Scientist: A phenylalanine on one strand marks this site on the target, a HicB-like antitoxin domain-containing protein from Pseudomonadota. The binder is an antibody Fv.

Target: MRFVLALHTDDGVAYGVTVPDLPGCFSAGETLDQAIENAYEAIDAHVELLMDEGESLPELRPLAIHQANPDLSGAVWVVIEVAVERYLSHRK

Starting design: VH: QITLKESGPTLVKPTQTLTLTCTFSGFSLDTGNILVSWIRQPPGKALEWLASIIVPGYRLNNPSLKSRLTVTKDTSKNQVVLTMTNMDPVDTATYYCARQELSTRDRPMEFIWGQGTLVTVSS VL: DIQMTQSPSSLSTSVGDRVTITCRASQDISITLAWYQQKPGKAPKLLIYAASKLESGVASRFSGSGSGTDFTFTISSLQPEDVATYFCQQSYDNEWTFGQGTKLEIK

Predicted complex (target, then binder):
Amino acid sequence: MRFVLALHTDDGVAYGVTVPDLPGCFSAGETLDQAIENAYEAIDAHVELLMDEGESLPELRPLAIHQANPDLSGAVWVVIEVAVERYLSHRK
Amino acid sequence: QITLKESGPTLVKPTQTLTLTCTFSGFSLDTGNILVSWIRQPPGKALEWLASIIVPGYRLNNPSLKSRLTVTKDTSKNQVVLTMTNMDPVDTATYYCARQELSTRDRPMEFIWGQGTLVTVSS
Amino acid sequence: DIQMTQSPSSLSTSVGDRVTITCRASQDISITLAWYQQKPGKAPKLLIYAASKLESGVASRFSGSGSGTDFTFTISSLQPEDVATYFCQQSYDNEWTFGQGTKLEIK
């Protein structure tokens, strides 16, 4: 699945990450690469938790919808693909 | 063993600025995937979230208070600092800092609170 | 902001009884709900996260359930040490809000 990341930084070095389609899912890193790597793990953990609790997969909205959100103003936008099918492989 | 300790004045006069420091032991703040929050509790009332910080460029503030709040992170001192301007007697509360690890493969929520510090706002 | 409405505001019952406390969110928050225990003069202690997950070191008599807007916290058999105030908290958005609390007492 493809997830939009909203990244924020003051110094161009450390980044905070919001995952707008997964409310309550956050990550950060002391570098851009670390922040993105931590976002992969945060998304993976969040989706696993939703599936374990019998919740539905998130509805993923277009990037343009998130870019129009004033609460995410000033974000650096990244789209990543997280392989979550392993949490679905034993659904019956 | 991770501990958090709030420090600062216990008595503040109306209109003054409150500065509270949260000091971490057993953990370094220069690992970047930790959310630190300030939460207060007026005597006998519900908890109220004030602000959170992850990195200097990513702060969250309670919208009703955001014009009065500044949260900063000083990794060299292993501290997070809350500044709250224009204090009023209604701001009398116990102030807590709390720490949450954001990214972990393990699923237990590591939400650790300090013991809290009572701040009284009075002439 | 997301309003959390907790019920009841207080409860008095006997040791060994089943205790049930509810929280209602003003909008769908999925499972992003936690339950805390707070004793007088102490910081809150996390008991339940993700609506139903037991925090490490927490007694198995505590449980939580629900998703969306309606959440339930249960103590299966009340013990004397469970006298406290219990709060729910949502973490769905970037503005965390708490329920007003339920004061639990023993008759």

Colleague: Every structure and outcome here comes from computation, with nothing measured in a lab. H: and L: mark the binder's heavy and light chains, each numbered sequentially, and target residues have no prefix. The parent is the best design so far.

Scientist: My claim is that the mutant with S to T at position L:91 and the parent bind about equally. True or false?

Colleague: True, as predicted. Either side chain at this CDR-L3 position only grazes G24, so the parent stays.

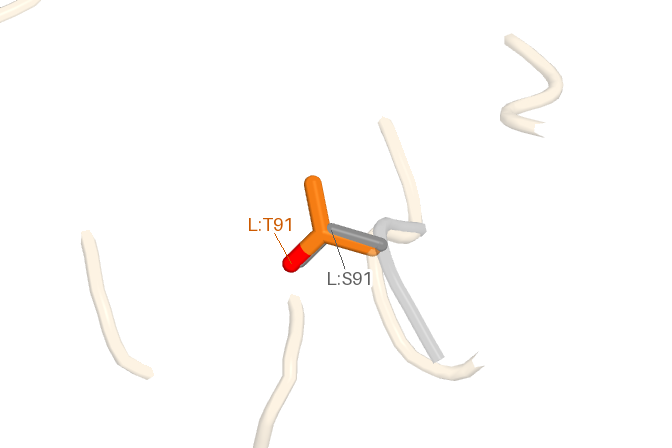
S to T at position L:91, with the old side chain gray and the new orange; target residues, blue in close-ups, are too distant to appear here. In every panel, a dashed line is a polar contact in that particular model; the discussion ignores those that don't recur across predictions.

Scientist: Does binding get worse or better with D to S at position H:30 plus S to M at position H:103?

Colleague: Most likely neither, by prediction. H:30 still just brushes E30. In CDR-H3, methionine packs against A45 and L49, where serine only skims N38, E41 and A42. Meanwhile H:R105 loses its E41 salt bridge and H:I54 shifts from A28 to F26. Gains and losses may cancel, and neither mutation is kept.

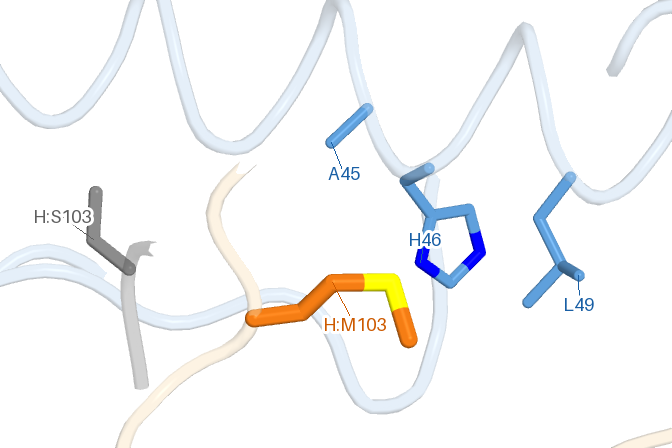
S to M at position H:103 near A45, H46 and L49, with the old binder overlaid on the new pose.

Scientist: True or false: I to F at position L:31 strengthens binding.

Colleague: False; predicted binding is essentially unchanged. Both residues lie against L49, L50 and E53 from CDR-L1, and the ring trades E55 for H46. This patch apparently accepts either hydrophobic shape. Isoleucine stays.

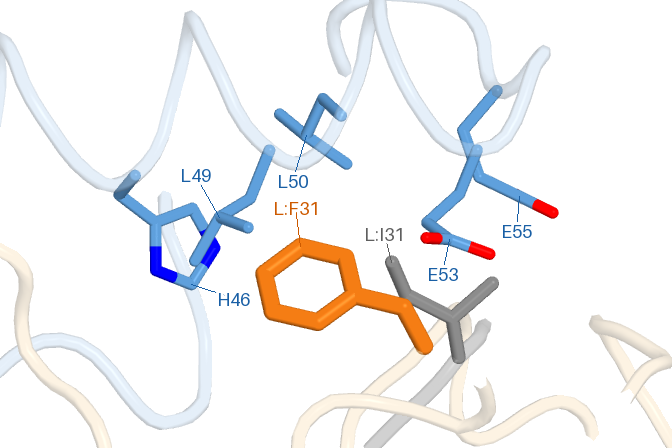
I to F at position L:31, with H46, L49, L50, E53 and E55.

Scientist: How would binding shift with Y to T at position L:92?

Colleague: It is not expected to shift. Tyrosine rests on P23 and makes a backbone hydrogen bond with G24, while threonine holds no lasting contact. H:V55 picks up A28, but the contacts don't clearly explain why the loss is tolerated. The parent stands.

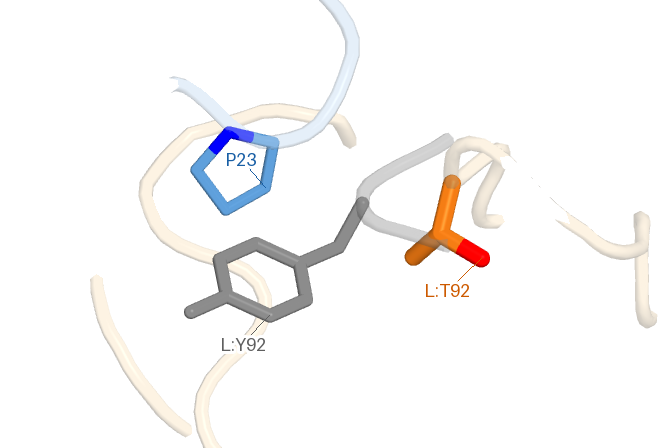
Y to T at position L:92, beside P23.

Scientist: True or false: compared with the parent, R to K at position H:105 changes binding very little.

Colleague: True, as modelled. Arginine in CDR-H3 pairs with E41, whereas lysine pairs with D44 and E48 and hydrogen-bonds to Y87, though it nears the positive R86. Either cation seems able to find a partner on this acidic helix. Arginine remains.

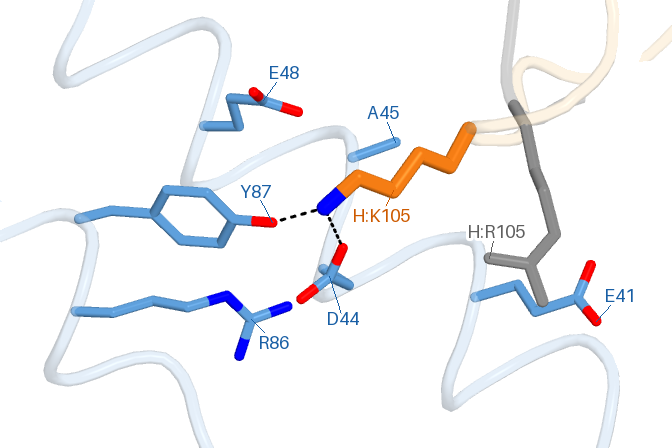
R to K at position H:105, with E41, D44, E48, R86 and Y87.

Scientist: Before I order G to K at position H:57 with L to F at position H:102, does the pair hurt binding?

Colleague: Yes, predicted binding suffers severely. In the parent, the H:G57 backbone hydrogen-bonds to D10, and H:L102 sits against F26 and S27. The mutant cannot be placed reliably, so its contacts explain nothing. Losing glycine might strain CDR-H2, or the ring might crowd F26, but neither mutation can be blamed alone. Both are dropped.

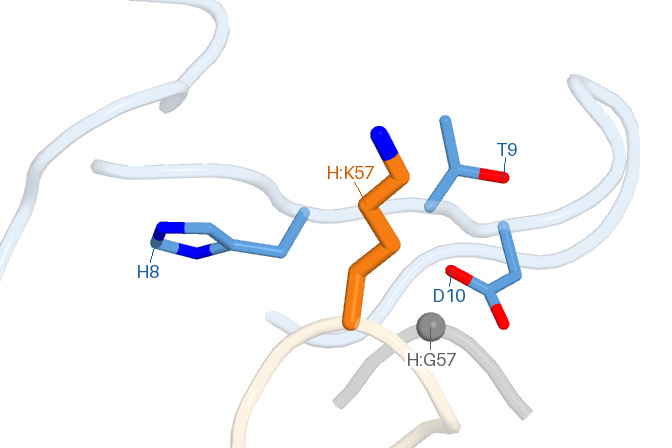
G to K at position H:57, with H8, T9 and D10.

Scientist: I claim the mutant with A to W at position L:50 binds about as well as the parent. True or false?

Colleague: True, they are predicted to be about equal. Both residues contact L49 from CDR-L2, so the large ring finds no new partner. The H:I54 contact with A28 and the L:Y92 bond to G24 disappear. Alanine stays.

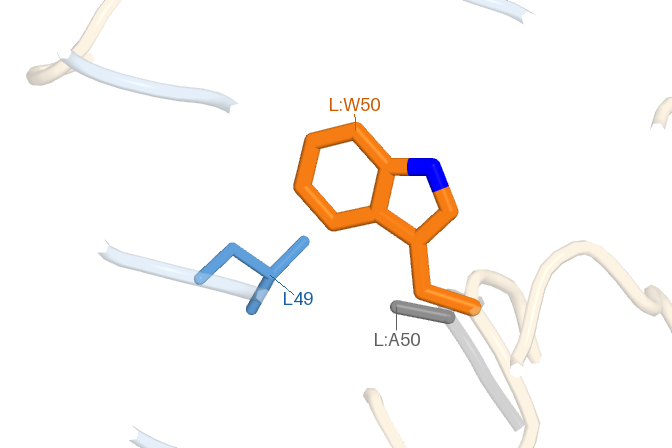
A to W at position L:50, beside L49.

Scientist: Can you tell me whether binding gets worse or better with D to N at position H:30?

Colleague: Most likely neither, the predictions say. Like aspartate and serine, asparagine hardly reaches E30, which suggests that charge matters little at this edge of CDR-H1. The parent is unchanged.

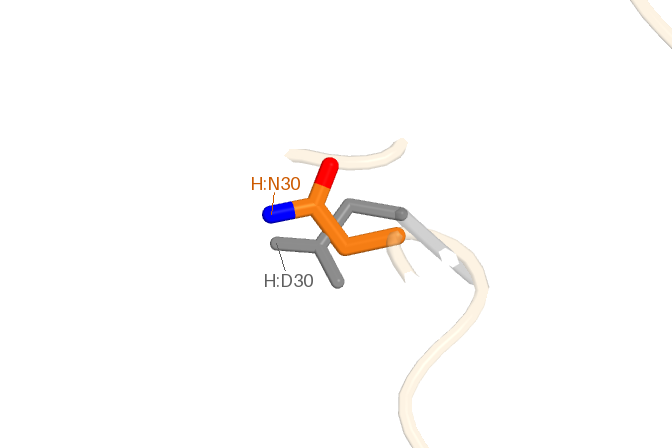
D to N at position H:30, with no target residue near enough to draw.

Scientist: True or false: N to L at position L:94 strengthens binding.

Colleague: True, predicted binding improves. Both side chains meet F26 from CDR-L3, but leucine offers the ring a hydrocarbon surface in place of a polar amide, which is probably costlier to bury. This mutant becomes the parent.

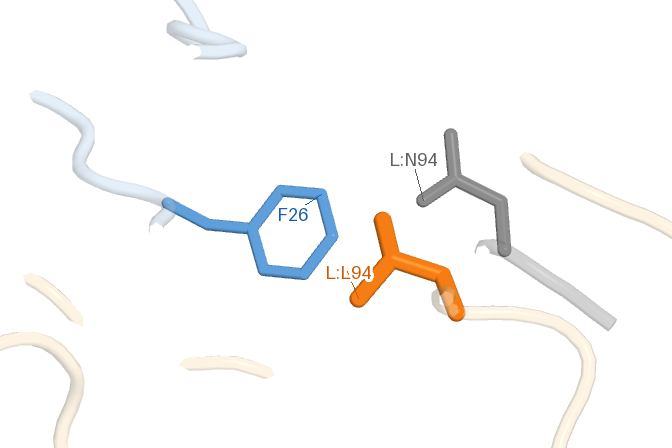
N to L at position L:94, beside F26.

Scientist: How would binding shift if the binder took on L to Q at position H:102?

Colleague: It is expected to strengthen. Glutamine keeps leucine's contacts with F26 and S27 and adds a hydrogen bond to the N38 backbone. H:L35 and H:I54 also close onto F26, although H:R59 loses its D10 salt bridge. An amide may suit this spot because it has a polar partner within reach. The mutation carries forward.

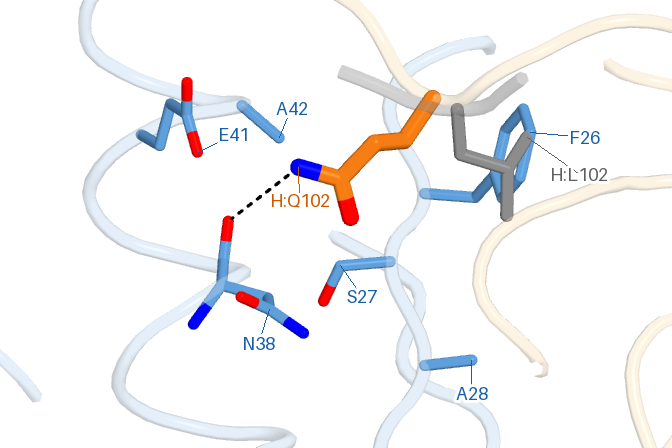
L to Q at position H:102, with F26, S27 and N38.

Scientist: True or false: against this parent, Y to L at position H:58 changes binding very little.

Colleague: True, by prediction. Tyrosine in CDR-H2 covers H8 and T18, and leucine covers H8 and G16. These strands seem content with either packing partner, and tyrosine stays.

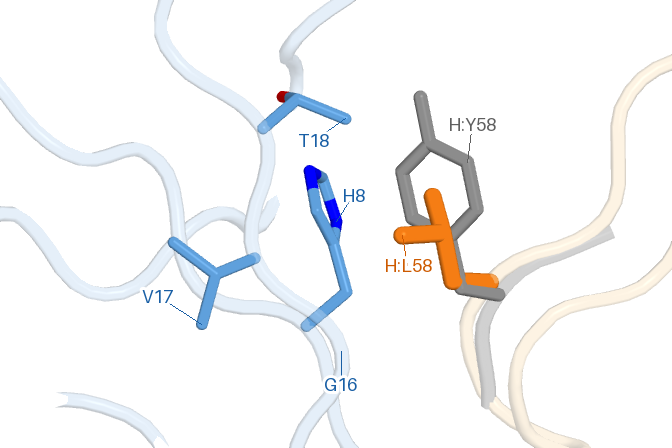
Y to L at position H:58, with H8, G16 and T18.

Scientist: Before I put R to Y at position H:105 on the order sheet, does it hurt binding?

Colleague: Yes, computed binding suffers. In this parent, arginine lies along A45 and forms a salt bridge with E48. Tyrosine packs and hydrogen-bonds with D44 and R86 instead, and L:D93 loses contact with P23. Since lysine is tolerated in the earlier parent, the missing positive charge is a plausible cause. Arginine stays.

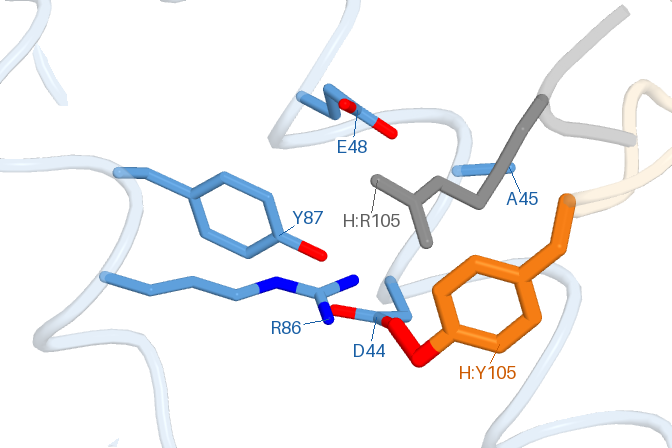
R to Y at position H:105, with D44, A45, E48 and R86.

Scientist: My claim is that R to N at position H:105 plus P to A at position H:108 leaves binding about equal to the parent's. True or false?

Colleague: False; the mutant is predicted to bind worse. Asparagine only brushes A45, giving up the salt bridge, and alanine loses proline's contact with L49. Either loss could matter, and neither mutation is kept.

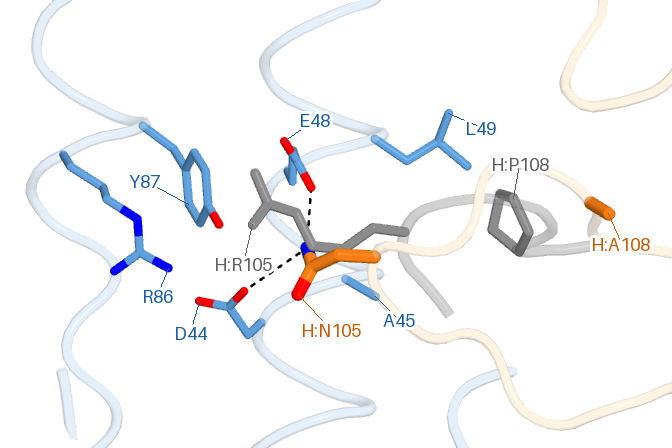
R to N at position H:105 and P to A at position H:108, with A45, E48 and L49.

Scientist: Does binding get worse or better with L to Y at position L:94?

Colleague: Much worse, according to the prediction. Leucine now nestles against both G24 and F26, while tyrosine keeps only F26. The L:S30 hydrogen bond to E55 and the L:D93 contact with P23 also go. With asparagine ranking below leucine too, I infer that this spot prefers a nonpolar side chain of moderate size. Leucine remains.

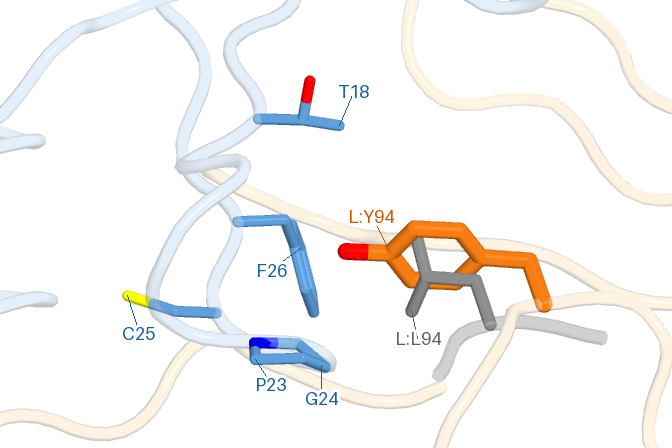
L to Y at position L:94, with P23, G24 and F26.

Scientist: True or false: E to Q at position H:101 together with T to L at position L:32 strengthens binding.

Colleague: True, modelled binding improves. Glutamate at H:101 scarcely reaches F26, and glutamine makes no stable contact. Leucine at L:32 packs against H46, where threonine has no steady partner. The new packing may help, as may removing a negative charge near an acidic target, but their effects cannot be separated. Both carry forward.

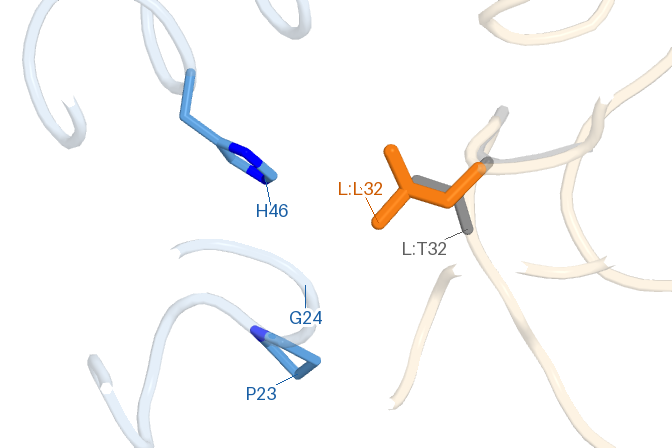
T to L at position L:32, with P23, G24 and H46.

Scientist: Which design ranks best overall?

Colleague: The one combining L:L94, H:Q102, H:Q101 and L:L32, which is predicted to bind far better than the start, with a confidently modelled interface.

Its sequence: VH: QITLKESGPTLVKPTQTLTLTCTFSGFSLDTGNILVSWIRQPPGKALEWLASIIVPGYRLNNPSLKSRLTVTKDTSKNQVVLTMTNMDPVDTATYYCARQQQSTRDRPMEFIWGQGTLVTVSS VL: DIQMTQSPSSLSTSVGDRVTITCRASQDISILLAWYQQKPGKAPKLLIYAASKLESGVASRFSGSGSGTDFTFTISSLQPEDVATYFCQQSYDLEWTFGQGTKLEIK

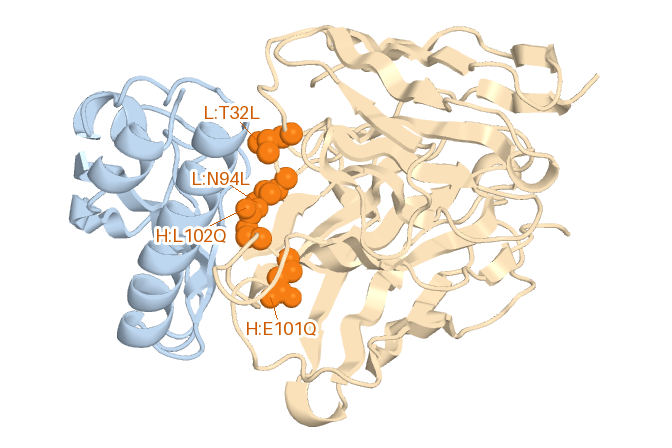
The final complex, with the target pale blue, the binder pale orange and side chains that differ from the start as orange spheres.

Scientist: So what does this target want from a binder?

Colleague: The predictions favor enclosing F26, here with H:L35, H:I54, H:Q100, H:Q102 and L:L94. They prefer a medium aliphatic side chain at L:94, and glutamine over leucine at H:102, although its N38 hydrogen bond is absent from the final model. They also favor hydrophobic cover for H46, L49 and L50, supplied by L:I31, L:L32, L:A50 and H:M109, and a positive charge at H:105 facing the acidic helix. Around the rim, H:V55 and H:Y58 cover the strands, while light-chain serines and L:K53 meet E53 and E55.

Positions H:30, H:58, L:31, L:50, L:91 and L:92 tolerate the substitutions tried. The predictions argue against tyrosine at L:94, a neutral residue at H:105, and combining lysine at H:57 with phenylalanine at H:102.